Fitting a nanobody to a mixed surface on a bacterial integrase

How does a binder cover oily side chains without stranding the polar groups beside them? This site, on an integrase from Gammaproteobacteria, mixes aliphatic and aromatic residues with aspartates and amides. The first kind favor burial, while the second need hydrogen bonds to replace any water they lose.

The target, possibly a single domain of the protein: MSKELSLAAENGAEVSELPNGLSFNASTGQWRAQYKGQRITYSTARYGDMAKDLAHSALKRMLAGNFDPVADDLLLKYSWRMDDAATQLGLSLGQLRQWMLTGIVNGKEIRSPKRDVQGVDRISGHELMMAQERLRLE

The starting nanobody: EVQLLESGGGEVQPGGSLRLSCAASGFTVSSGNMHWYRQAPGKQREWVSTILIVGLTAYAESVKGRFTISRDNAKNTLYLQMSSLRAEDTAVYYCARHSGTPDRKDVWGQGTLVTVKP

All structures and binding effects here come from computation rather than experiment. Numbering runs sequentially along each chain, not by an antibody scheme. Each variant is made from, and compared with, the best design so far, called the template.

Problem: Arg104, in the binder's CDR3 loop, only grazes the target's Asn66. What does the replacement R104S do?

Solution: It is predicted to strengthen binding greatly, and the variant becomes the template. Ser104 merely brushes target Gly65, but the nanobody shifts: its Thr50 gains target Val70, its Leu52 gains target Ala71, and its Asp106 stops packing against target Asn66. Removing a long, charged side chain may let CDR2 settle against the helical surface.

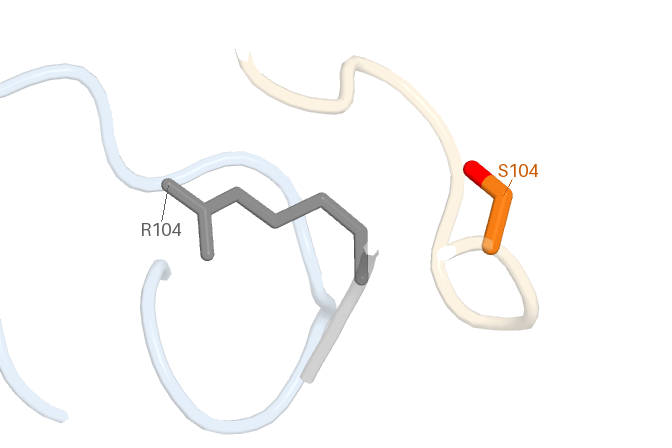
R104S with the old side chain in gray and the new in orange; target residues, blue in other close-ups, are too distant to be drawn. Dashes in these pictures mark polar contacts in a single prediction; some don't hold up in repeat predictions, and the text doesn't count them.

Problem: In this template, His98 of CDR3 rests against target Asp68. How does H98I fare?

Solution: The modelled interaction gets much weaker, and the template stays. No reliable bound arrangement emerges, so there are no new contacts to explain the loss.

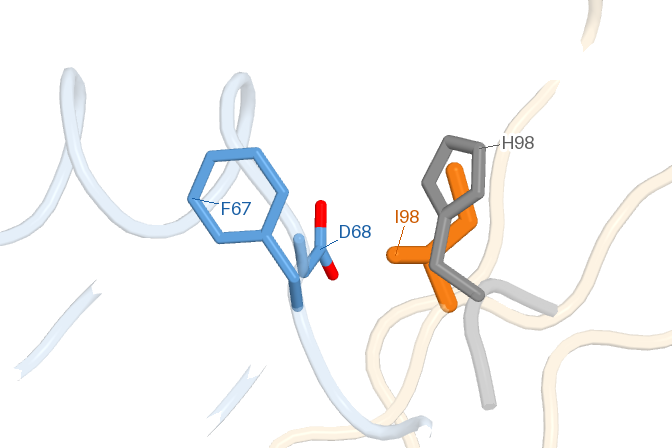
H98I overlaid on the earlier pose, with target Phe67 and Asp68.

Problem: Thr50, in the binder's CDR2, contacts target Val70 and Leu74. What follows from T50I?

Solution: Predicted binding is improved, and T50I joins R104S in the template. Ile50 lies against target Val70 and Ala71. Isoleucine keeps threonine's branching near the backbone but has no hydroxyl, which probably suits these nonpolar neighbors.

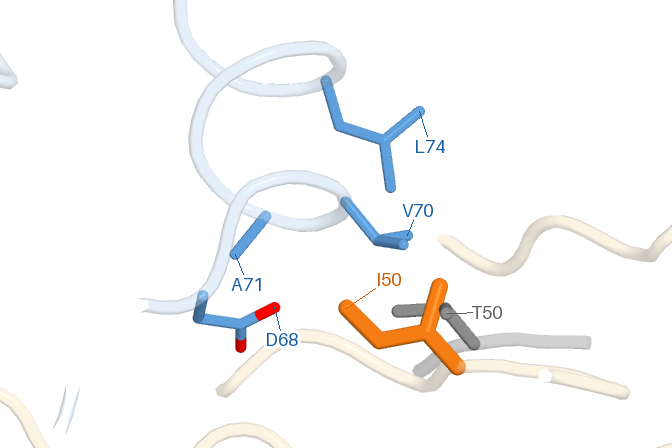
T50I with target Asp68, Val70, Ala71 and Leu74.

Problem: Ile53 of CDR2 leans on target Thr87 and Gln88, and its backbone hydrogen-bonds to that glutamine. What happens with I53T?

Solution: This variant is expected to be a much weaker binder and is set aside. Thr53 touches the same target residues, but the backbone hydrogen bond is gone. The side chain may help hold the main chain where that bond can form.

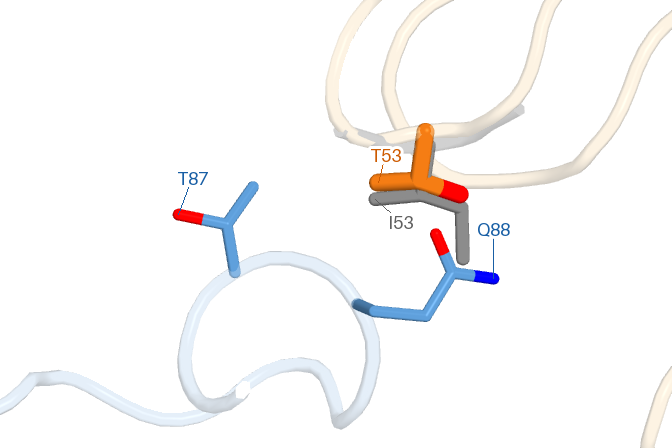
I53T with target Thr87 and Gln88.

Problem: I53L swaps the same isoleucine, beside target Thr87 and Gln88, for its isomer. Does the position of the branch matter?

Solution: Predicted binding is reduced, so Ile53 stays. Leu53 keeps both packing partners and the backbone hydrogen bond. The contacts do not explain the difference, which may lie in finer details of shape.

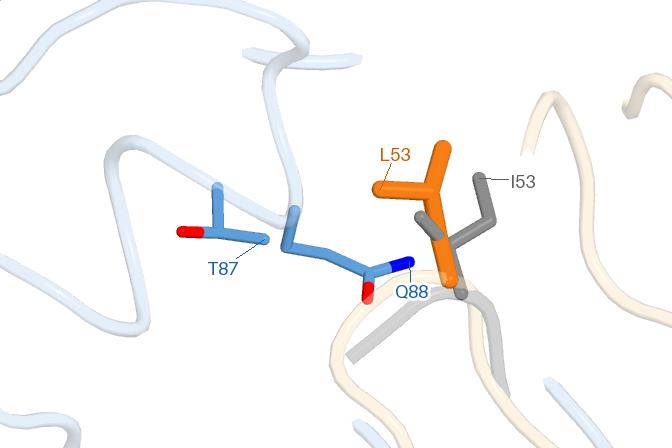
I53L with target Thr87 and Gln88.

Problem: His35, in the binder's CDR1, hydrogen-bonds to target Asp68 and sits against target Val70. What is the effect of H35A?

Solution: The replacement is predicted to weaken binding sharply and is dropped. The variant cannot be placed on the target with confidence. A methyl group offers neither the ring's hydrogen bond nor its bulk, so the binder plausibly loses a link to both polar and oily parts of the site.

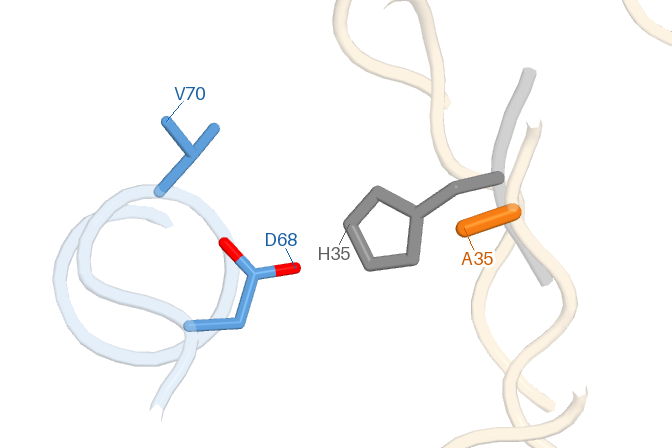
H35A with target Asp68 and Val70.

Problem: Val54 of CDR2 nestles among target Trp80, Asp84 and Thr87, with a backbone hydrogen bond to target Gln88. What comes of V54T, which trades a methyl for a hydroxyl?

Solution: The variant is far inferior by the score, and valine remains. The nanobody moves, and Thr54 hydrogen-bonds to target Gln132. Binder Asn33 and Ile53 lose their bonds to target Gln88, while binder Leu52 leaves target Ala71. The hydroxyl may favor a different partner at the expense of the wider fit.

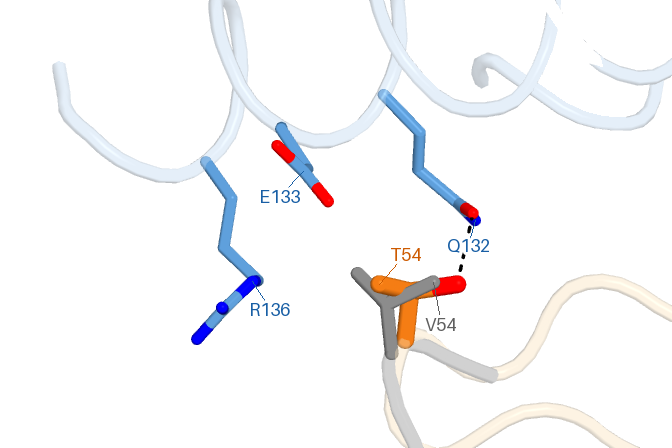
V54T with target Gln132, Glu133 and Arg136.

Problem: V54S puts a smaller hydroxyl-bearing residue in valine's place by target Trp80, Asp84 and Thr87. How does it compare with the template?

Solution: The modelled interaction gets weaker, and the template is unchanged. Ser54 keeps target Trp80 and the backbone bond to target Gln88, adding packing and another hydrogen bond to that glutamine. However, target Asp84 and Thr87 are no longer contacted here, and binder Ile53 loses its backbone bond. Since serine costs less than threonine, polarity alone cannot explain both results.

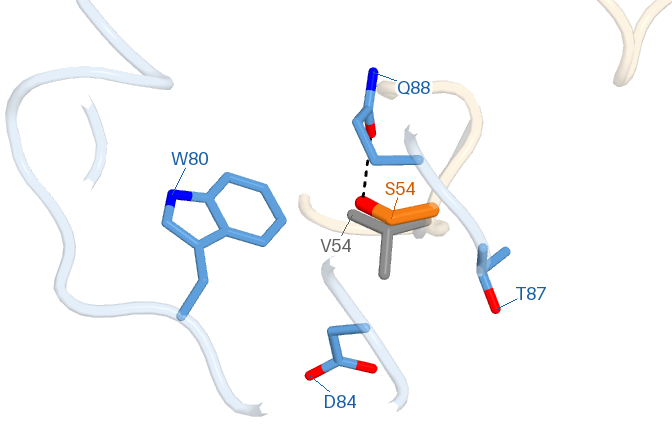
V54S with target Trp80, Asp84, Thr87 and Gln88.

Problem: Thr101 of CDR3 makes only glancing contact with target Asn66 and Arg136. What if T101G removes its side chain?

Solution: The variant is expected to be a stronger binder, and the template becomes R104S+T50I+T101G. Gly101 has no persistent contact with the target, so direct interactions do not account for the gain. Glycine may allow the loop a more comfortable backbone shape.

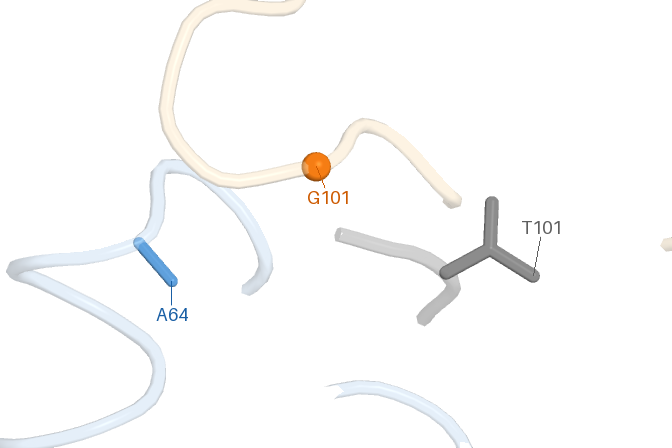
T101G with target Ala64.

Problem: Binder His98 now only skims target Asp68. What does H98I do in this setting?

Solution: Predicted binding is essentially unchanged, and the template keeps histidine. Ile98 packs against target Asp68. The same replacement was very costly before T50I and T101G were in place, which suggests that the needs of this position depend on its surroundings.

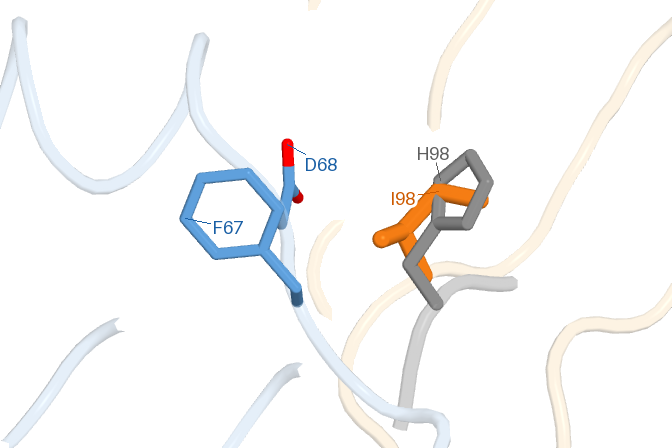
H98I with target Phe67 and Asp68.

Problem: Binder Ile50 lies against target Val70 and Ala71. How does the site respond to the aromatic ring of I50Y?

Solution: Predicted binding is greatly reduced, so Ile50 stays. Tyr50 meets target Ala71 and Leu74 in a shifted pose. Binder Asn33 switches from target Gln88 to Asp68, and binder Trp47 and Leu52 lose target Val70 and Ala71, respectively. The ring is probably too bulky for the template's arrangement.

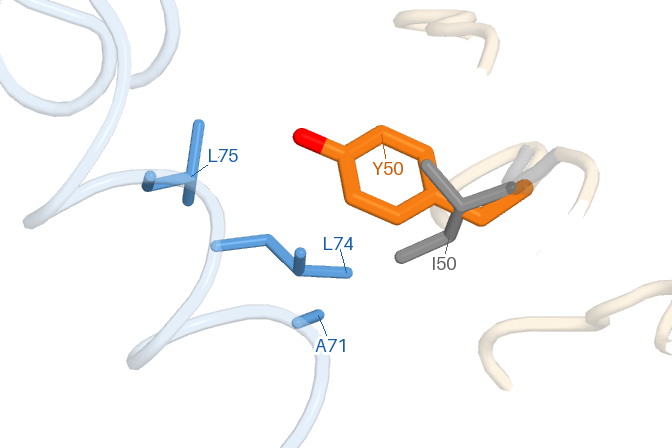
I50Y with target Ala71, Leu74 and Leu75.

Problem: In the current template, binder Ile53 holds target Gln88 through packing and its backbone hydrogen bond. What does a negative charge, I53E, bring?

Solution: The modelled interaction gets far weaker, and the variant is discarded. Glu53 scarcely reaches target Arg136. As the nanobody moves, its Leu52 leaves target Leu74 and Trp80, and its Asn33 trades target Gln88 for Asp68. A carboxylate is costly to shield from water, which may drive the rearrangement.

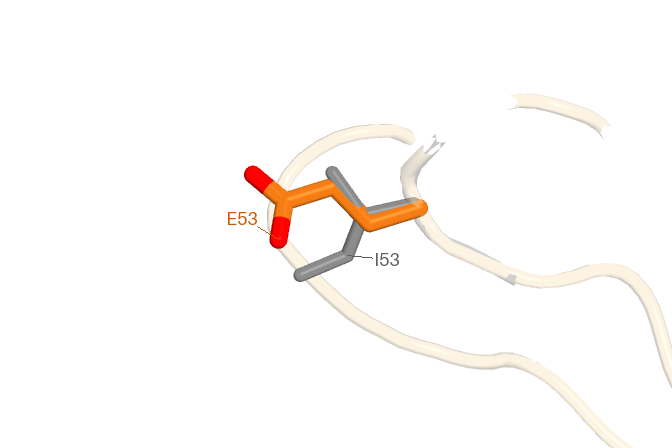
I53E, with no target residue near enough to be drawn.

Problem: I53L returns, this time alongside Gly101. How does leucine compare with the isoleucine resting on target Gln88?

Solution: It is again inferior by the score and is not kept. Leu53 contacts target Thr87 as well as Gln88 and preserves the backbone bond. Touching an extra residue evidently need not mean a better fit.

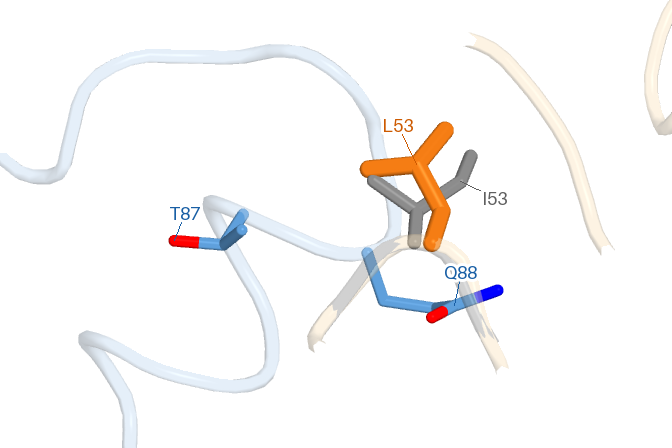
I53L beside target Thr87 and Gln88.

Problem: I53S puts a small, uncharged polar residue where isoleucine meets target Gln88. What is the result?

Solution: It is predicted to weaken binding greatly, and the template stands. Ser53 finds no lasting partner. Binder Trp47 and Ile50 slide from target Val70 to Leu74, and binder Asn33 turns from target Gln88 to Asp68. Serine may be too small to keep this part of CDR2 seated.

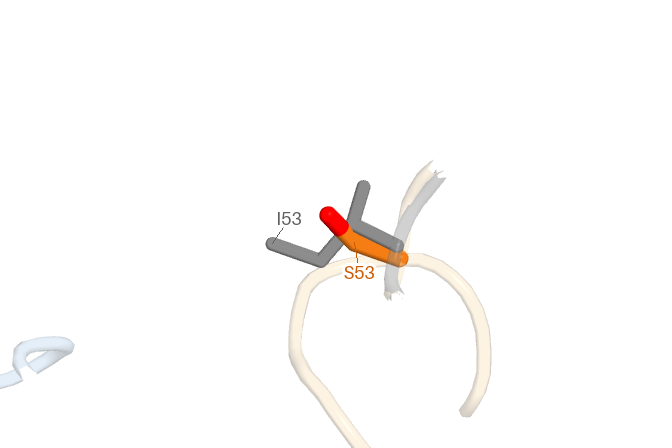
I53S, with no target residue within drawing distance.

Problem: I50F offers a ring without a hydroxyl in place of the isoleucine on target Val70 and Ala71. How does it do?

Solution: This variant is expected to be a weaker binder and is not carried forward. Phe50 reaches target Ala71, Leu74 and Leu75, and the nanobody shifts with the same losses elsewhere as for tyrosine. Ring bulk seems the shared difficulty, with tyrosine's hydroxyl perhaps adding to the cost.

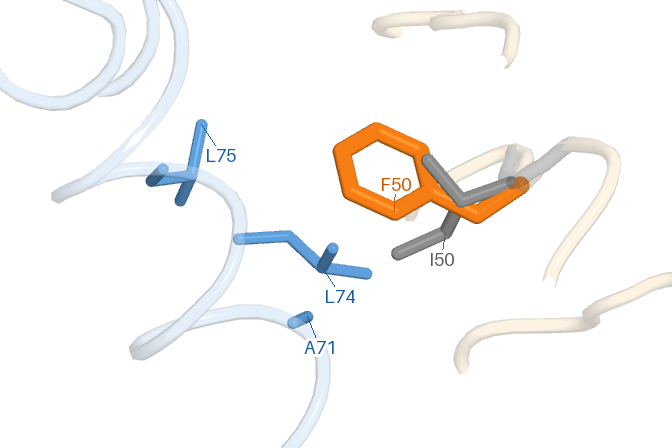
I50F with target Ala71, Leu74 and Leu75.

Problem: Asn33 of CDR1 hydrogen-bonds to target Gln88. What happens when N33G takes away its amide?

Solution: Predicted binding is sharply reduced, and Asn33 is retained. Gly33 just grazes target Asp68. In the altered pose, binder Ser31 gains a backbone bond to target Asn66, but binder Ile50 and Leu52 lose target Val70 and Leu74, respectively. The amide probably helps align the neighboring nonpolar contacts.

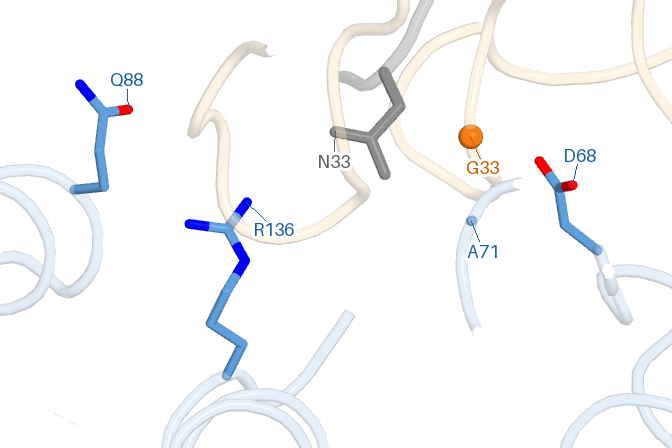
N33G with target Asp68, Ala71, Gln88 and Arg136.

Problem: I53N introduces an amide where binder Ile53 adjoins the amide of target Gln88. What does that pairing yield?

Solution: The modelled interaction gets weaker, so isoleucine stays. Asn53 keeps the packing and backbone bond to target Gln88 and adds hydrogen bonds to the main chain of target Thr87 and Gln88. Those bonds may not repay the cost of stripping water from asparagine.

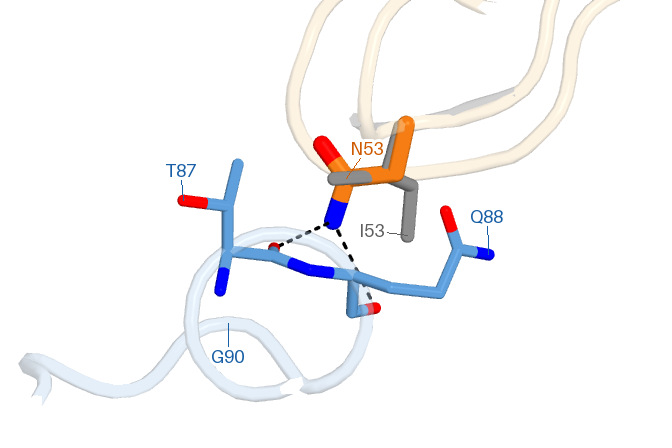
I53N with target Thr87, Gln88 and Gly90.

Problem: V54H places an imidazole ring where binder Val54 meets target Trp80, Asp84 and Thr87. How does this variant rank?

Solution: It is far inferior by the score, and Val54 stays. His54 lies against target Gly90 instead, without the backbone bond to target Gln88. Binder Asn33 also leaves that glutamine, while binder Ile50 and Leu52 lose target Val70 and Ala71, respectively. The ring probably cannot fit the space that valine fills.

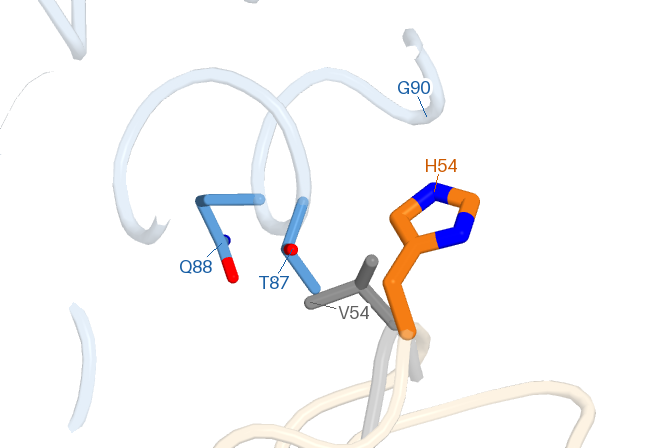
V54H with target Thr87, Gln88 and Gly90.

The best design overall is R104S+T50I+T101G. It has a confidently modelled interface and is predicted to bind far more strongly than the starting nanobody.

Its sequence: EVQLLESGGGEVQPGGSLRLSCAASGFTVSSGNMHWYRQAPGKQREWVSIILIVGLTAYAESVKGRFTISRDNAKNTLYLQMSSLRAEDTAVYYCARHSGGPDSKDVWGQGTLVTVKP

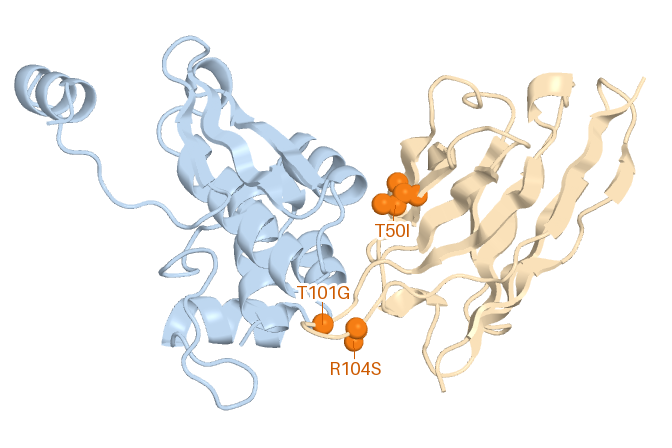
The final complex, with the target in pale blue, the binder in pale orange and the side chains that differ from the start as orange spheres.

What does this target want from a binder? The predictions favor a compact, nonpolar CDR2 surface. Binder Ile50 covers target Val70 and Ala71, outranking threonine and both aromatic residues tried. Binder Val54 fits against target Trp80, Asp84 and Thr87 better than serine, threonine or histidine. Around them, binder Trp47, Leu52, Leu56 and Ala58 cover a patch formed by target Val70, Ala71, Leu74, Tyr78 and Trp80, though no variant tests those binder positions.

The predictions also favor precisely placed hydrogen bonds. Binder His35 pairs with target Asp68, while binder Asn33 and the backbone at positions 53 and 54 converge on target Gln88. Isoleucine is the preferred side chain at 53, where replacements that keep the backbone bond cost less than those that lose it.

In CDR3, the preference is for small residues, Gly101 and Ser104, even though they hardly meet the target, and position 98 tolerates isoleucine only in the later template. By these predictions, the things to avoid are aromatic bulk at binder position 50, polar or charged side chains at 53 and 54, and cutting back the hydrogen-bonding side chains at 33 and 35.